Scientist: The target is the FAD assembly factor SdhE from Alcanivoracaceae: MSNEDLKRKYRWQCRRGASEVEVVLYGYLDNHFDAEPVERQVQFATLLACEDADMFEWFTYRSEPADTQLNEYVSHVLGLVSAKKG

The starting design is a 94-residue minibinder: SERIRLLERYYERLRRALERGDLRRVAEIAMDIVADVVGIEPYEVFQQLARVLRAVARAEEGGEEEAEEAREEIRALLEILRRRIEELRREAAQ

How does it sit?

Colleague: All structures and outcomes here are computed, not measured. The binder uses helices 2 and 3 and their connecting loop. Its Met31, Val34, Ala50 and Leu53 surround target Val42, while its Tyr43, Phe46 and Gln47 cover target Thr46. Binder Ala35, Gln47 and Arg51 hydrogen-bond to target Lys9, Asp67 and Gln69, respectively.

Scientist: Does changing the binder by Gly39Ser and Leu53Ile improve binding?

Colleague: No, a large regression is predicted. Loop residue Gly39 grazes target Gln13, and Leu53 rests on target Val42, but the new design cannot be placed reliably. Losing glycine's flexibility or adding a branch near the helix backbone could be responsible.

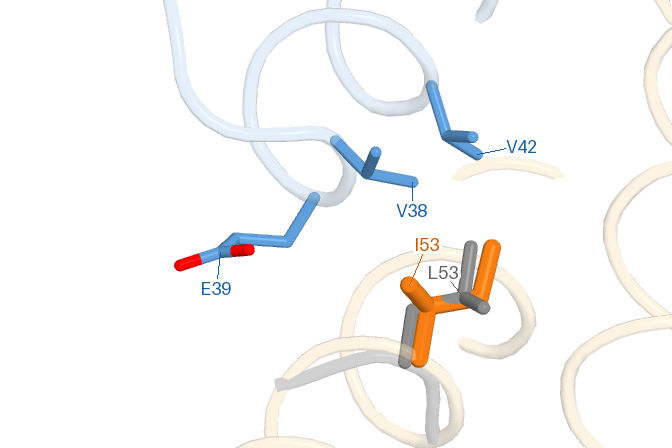
Leu53Ile is overlaid on the baseline near target Val38, Glu39 and Val42, with the old side chain gray, the new orange and target residues blue. The close-ups each come from a single predicted structure, whose polar contacts are dashed; some don't hold up in repeat predictions, and the text doesn't count them.

Scientist: Would Glu41Asn with Tyr43His compromise the hold?

Colleague: Yes, severely, in the prediction. Binder Glu41 only skims target Ala49, while binder Tyr43 lies against target Thr46. No dependable arrangement emerges afterwards, so the cause is unclear.

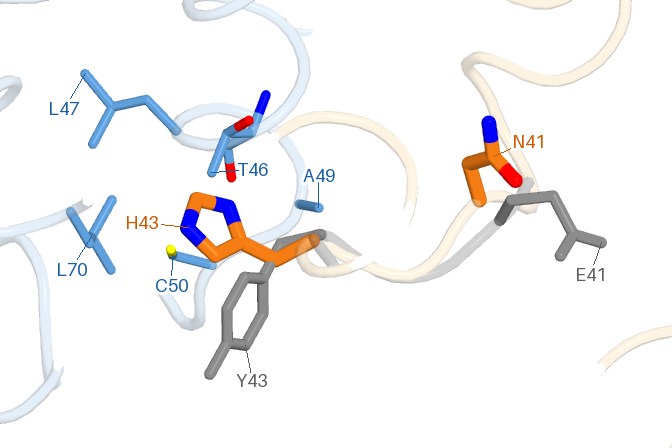
Tyr43His and Glu41Asn are overlaid on the baseline near target Thr46, Ala49 and Cys50.

Scientist: True or false: Arg51Gln with Leu53Ala strengthens binding.

Colleague: True, predicted binding improves greatly, making this the baseline. On helix 3, Gln51 keeps the hydrogen bond to target Gln69, and Ala53 meets target Glu39 as well as Val42. Binder Tyr43 gains target Cys50 and Leu70, although binder Gln47 loses its bond to target Asp67. Smaller side chains may let the helix settle differently.

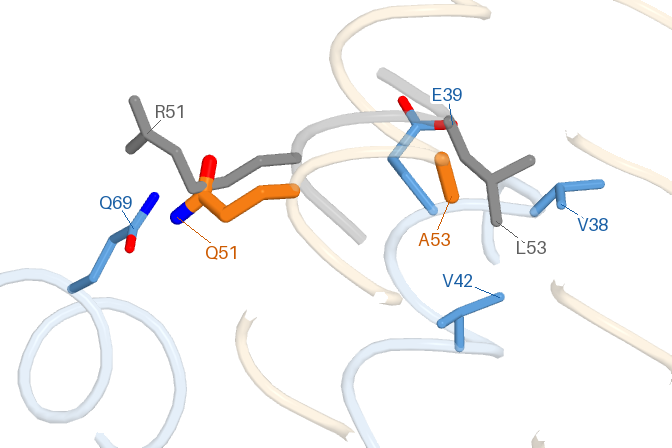
Leu53Ala and Arg51Gln appear with target Glu39, Val42 and Gln69.

Scientist: Is Ala35Gly with Gly39Pro worse at binding than the baseline?

Colleague: Yes, far worse, as modelled. Binder Pro39 reaches target Gln13 and Leu48, but Gly35 loses target Met1, keeping its backbone bond to target Lys9. Glycine may loosen helix 2, or proline may distort the loop.

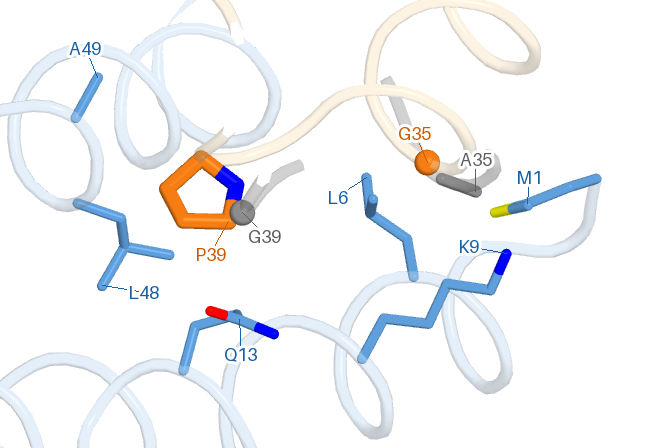
Ala35Gly and Gly39Pro appear with target Met1, Lys9, Gln13 and Leu48.

Scientist: Does Phe46Leu with Ala57Glu favour binding or disfavour it?

Colleague: It strongly disfavours predicted binding. Binder Leu46 retains the ring's contacts with target Ala45 and Thr46. Further along helix 3, Glu57 puts a negative charge beside target Glu39, so repulsion may contribute.

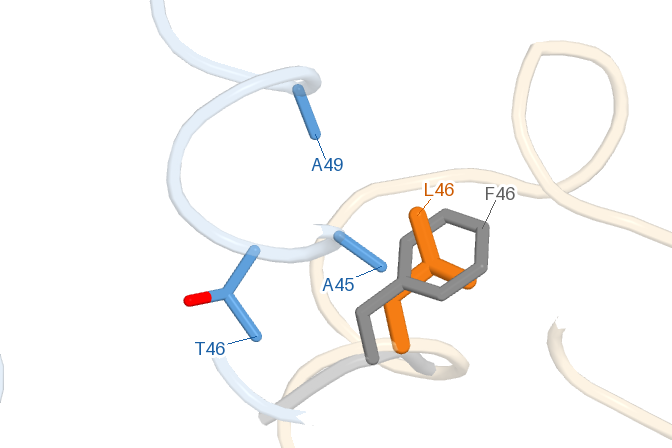
Phe46Leu appears with target Ala45, Thr46 and Ala49.

Scientist: Is Gln47Arg with Glu61Arg an improvement?

Colleague: Yes, a predicted improvement, and both join the baseline. Where Gln47 only brushes target Asp67, Arg47 forms a salt bridge with it. Binder position 61 has no lasting contact either way, so the bridge is the likelier explanation, though it isn't isolated.

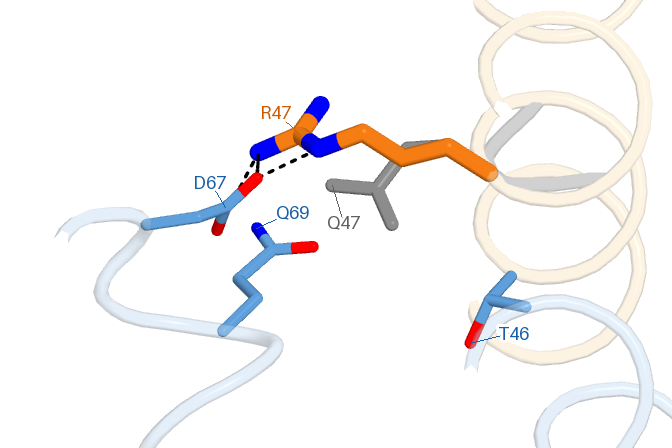
Gln47Arg appears with target Thr46, Asp67 and Gln69.

Scientist: Would Pro42Asp with Arg47Glu weaken the hold?

Colleague: Yes, a much weaker hold is expected, with no convincing placement. Pro42, in the binder's loop, has no regular partner. Glu47 replaces the positive charge facing target Asp67 with a negative one, probably turning attraction into repulsion.

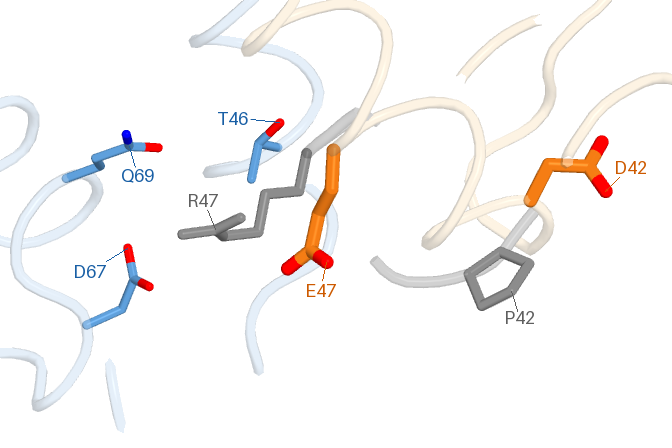
Arg47Glu and Pro42Asp appear with target Thr46, Asp67 and Gln69.

Scientist: True or false: Tyr43Thr with Arg54Lys strengthens binding.

Colleague: False; computed binding gets much weaker, and the complex is uncertain. Binder Arg54 hardly engages, but Tyr43 spans target Thr46, Ala49, Cys50 and Leu70 and hydrogen-bonds to target Asp67. Threonine is presumably too short to cover that patch.

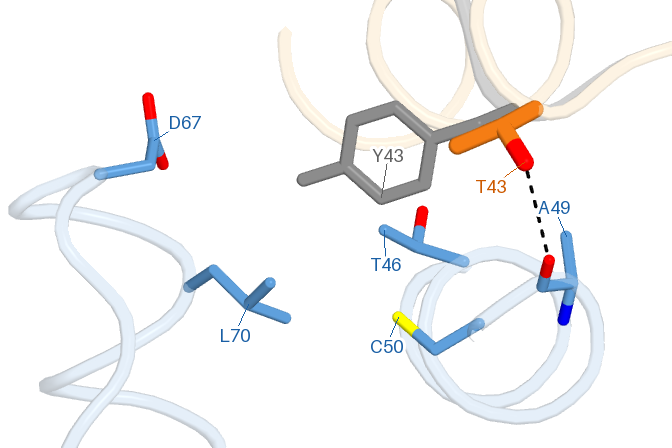
Tyr43Thr appears with target Thr46, Ala49, Cys50, Asp67 and Leu70.

Scientist: Does Val38Tyr with Arg47Gln bind worse than the baseline?

Colleague: Yes, far worse by prediction, with no trustworthy fit. The binder's loop valine nestles against target Tyr10 and Gln13, where tyrosine may be too bulky. Neutral Gln47 also cannot form the salt bridge to target Asp67.

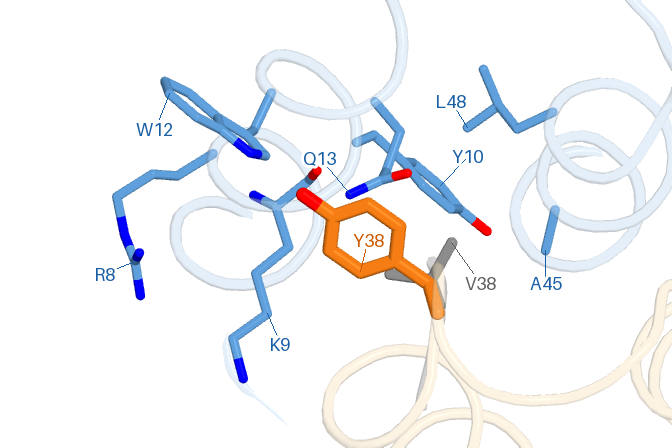
Val38Tyr is overlaid on the baseline near target Lys9, Tyr10 and Gln13.

Scientist: Does Ala35Ile with Tyr43Met favour or disfavour binding?

Colleague: It disfavours it heavily in the model. Binder Ile35 touches target Leu6 and Lys9 but loses the backbone bond to the latter. Binder Met43 keeps tyrosine's packing partners without its hydrogen bond to target Asp67. Either lost bond could matter.

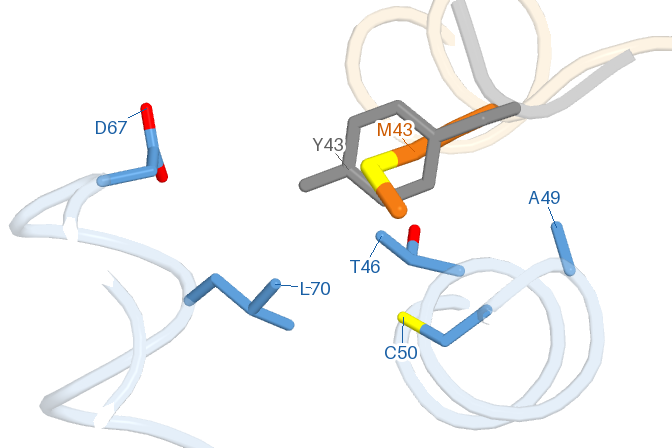
Tyr43Met appears with target Thr46, Ala49, Cys50, Asp67 and Leu70.

Scientist: Does Ala27Leu with Arg54Leu represent an improvement?

Colleague: Yes, predicted binding improves, and this becomes the baseline. On helix 2, Leu27 reaches target Val38, where alanine has no stable contact. Binder Leu54 lies against target Glu39 and Gln43, replacing arginine's glancing contacts. Both plausibly add nonpolar packing, since even polar side chains have carbon stems.

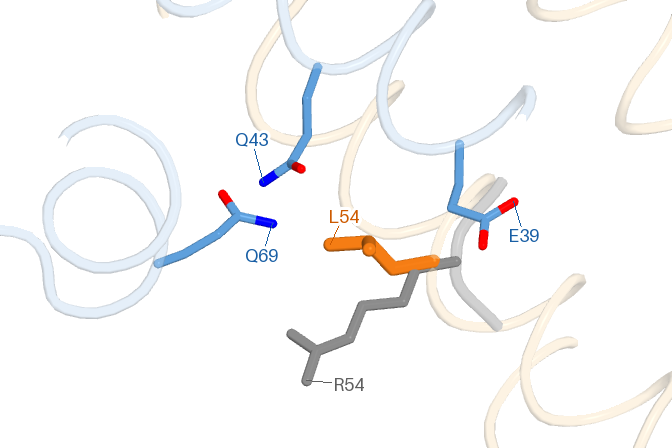
Arg54Leu appears with target Glu39, Gln43 and Gln69.

Scientist: Would Tyr43Val with Ala57Asn compromise the hold?

Colleague: Yes, the modelled hold weakens sharply. Binder Val43 keeps target Ala49 but loses Thr46 and Cys50, and binder Arg47's salt bridge disappears. A new hydrogen bond from Asn57 to target Glu39 apparently cannot compensate.

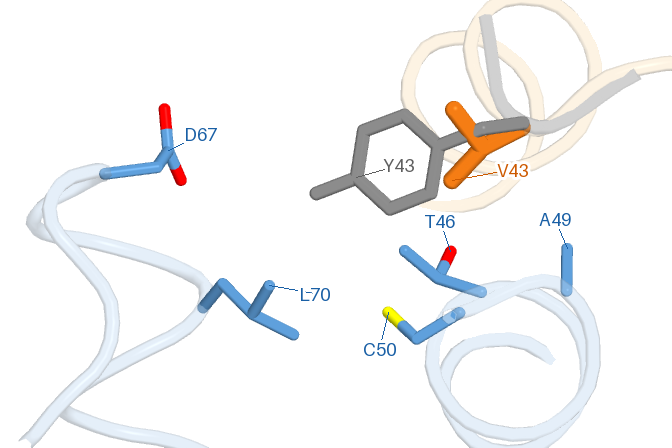
Tyr43Val appears with target Thr46, Ala49, Cys50 and Asp67.

Scientist: True or false: Arg9Lys with Leu54Ser strengthens binding.

Colleague: False; predicted binding is essentially unchanged, so the baseline stays. Position 9, on binder helix 1, makes no consistent contact. Ser54 loses target Gln43 and only grazes target Glu39, suggesting that leucine's packing there is dispensable.

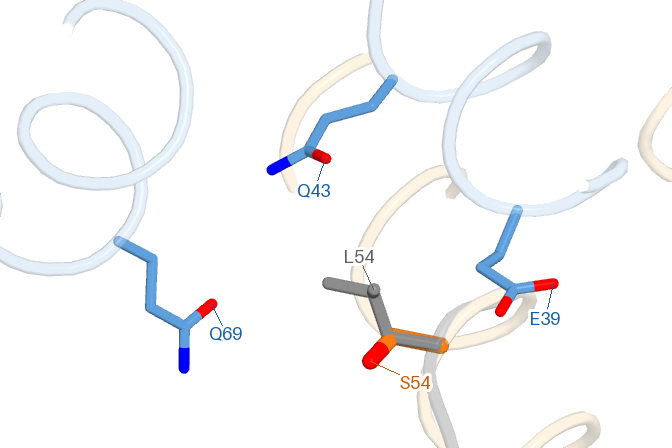
Leu54Ser appears with target Glu39, Gln43 and Gln69.

Scientist: Is Ala50Thr with Leu54Arg worse than the baseline?

Colleague: No, they're predicted to be comparable, and neither substitution is kept. Binder Thr50 stays against target Gln43 and adds a hydrogen bond to target Thr46. Arg54 keeps target Glu39 but loses Gln43. The effects may cancel, or both may be small.

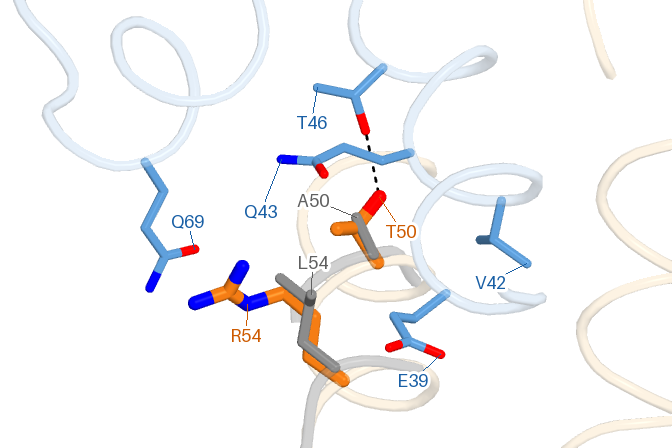
Leu54Arg and Ala50Thr appear with target Glu39, Gln43 and Thr46.

Scientist: Which way does Arg47Glu with Ala57Leu push binding?

Colleague: Predicted binding is strongly disfavoured, and no clear docking remains. Glu47 again removes the salt bridge and may repel target Asp67. Leucine might also crowd target Glu39, which binder Ala57 already touches.

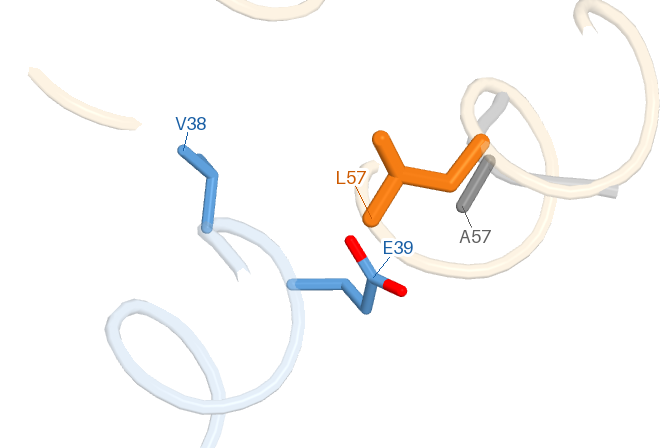
Ala57Leu is overlaid on the baseline near target Val38 and Glu39.

Scientist: Is Val38Phe with Tyr43Trp an improvement?

Colleague: No, a large computed regression. Binder Phe38 trades target Tyr10 for Ala45 and Leu48. Binder Trp43 loses target Cys50, while touching target Asp67 and bonding to the backbone of target Thr46. The larger side chains find partners but may disturb the fit, as binder Phe46 loses its packing against that threonine.

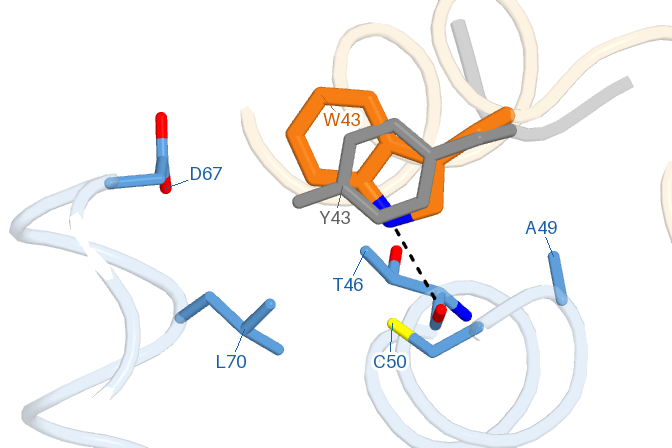
Tyr43Trp appears with target Thr46, Ala49, Cys50 and Asp67.

Scientist: Would Gly39His with Arg47Lys loosen the hold?

Colleague: Yes, it is expected to loosen greatly. Yet binder His39 gains a hydrogen bond to target Gln13, and Lys47 still bridges to target Asp67. Binder Leu54 loses target Gln43, but that is tolerated in other designs, so the contacts don't explain this result.

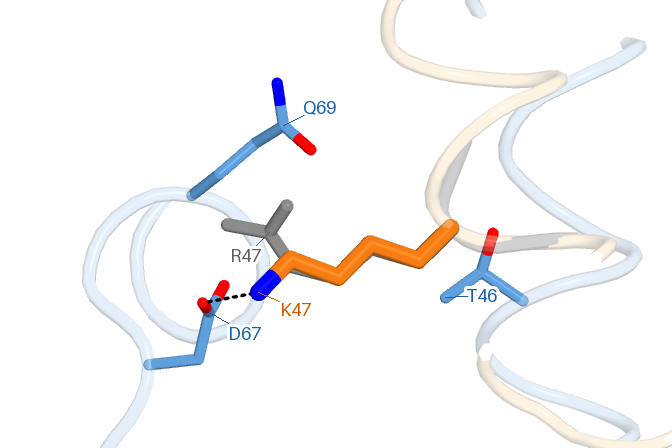
Arg47Lys appears with target Thr46, Asp67 and Gln69.

Scientist: True or false: Arg47Lys with Ala53Ile strengthens binding.

Colleague: False; modelled binding gets far weaker. The salt bridge survives, but Ile53 loses target Glu39 while keeping Val42. Binder Leu27, Val34 and Val38 lose target Val38, Ala45 and Gln13, respectively. Isoleucine may wedge the surfaces apart, though lysine could share the blame.

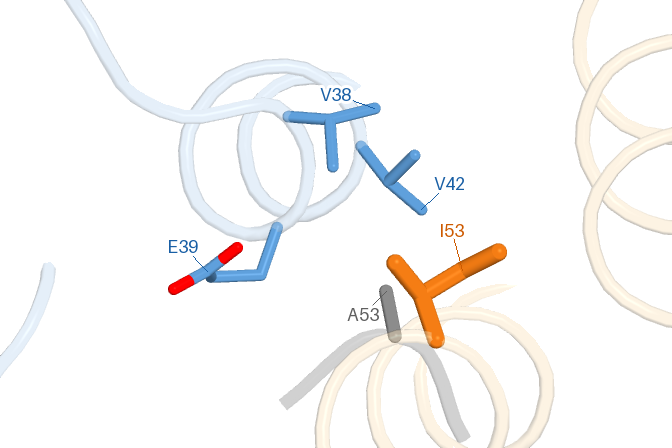
Ala53Ile appears with target Val38, Glu39 and Val42.

Scientist: Is Ala35Tyr with Ala57His worse at binding than the baseline?

Colleague: Yes, it is predicted to be worse. Binder Tyr35 exchanges target Met1 for Asp5, Leu6 and Lys9, and binder His57 adds a hydrogen bond to target Glu39. These gains leave the decline unexplained.

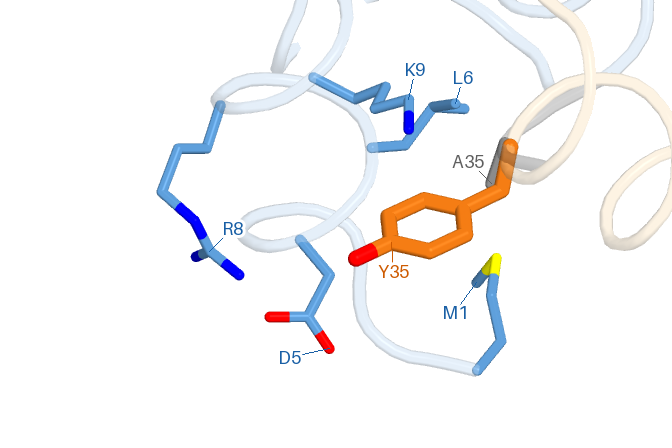
Ala35Tyr appears with target Met1, Asp5, Leu6 and Lys9.

Scientist: Which design is best overall?

Colleague: The one carrying Ala27Leu, Gln47Arg, Arg51Gln, Leu53Ala, Arg54Leu and Glu61Arg. Its interface is confidently modelled, and its predicted binding is far better than the starting design's. Its sequence is: SERIRLLERYYERLRRALERGDLRRVLEIAMDIVADVVGIEPYEVFRQLAQVALAVARAERGGEEEAEEAREEIRALLEILRRRIEELRREAAQ

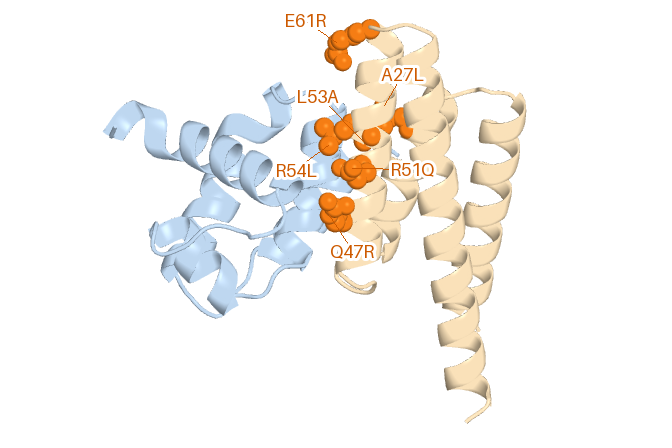
The final complex shows the target in pale blue and the binder in pale orange, with side chains that differ from the start as orange spheres.

Scientist: What does this target want from a binder?

Colleague: The substitutions come in pairs, so individual preferences are inferences. On binder helix 3, the predictions favour tyrosine at 43 across target Thr46, Ala49 and Cys50, phenylalanine beside it at 46, and arginine at 47 for target Asp67. They also favour glutamine at 51 to hydrogen-bond with target Gln69, and small alanines at 53 and 57 against target Glu39. Binder positions 50 and 54 appear more tolerant.

On helix 2 and the loop, they favour nonpolar Leu27, Met31, Val34 and Val38 for packing, with Ala35 and Gly39 kept as they are.

They argue against negative charges facing target Asp67 or Glu39, extra bulk at binder positions 35, 38, 53 and 57, and replacing binder Tyr43 or Arg47. Even designs that preserve the salt bridge with lysine fare poorly, and added contacts alone do not ensure better predicted binding.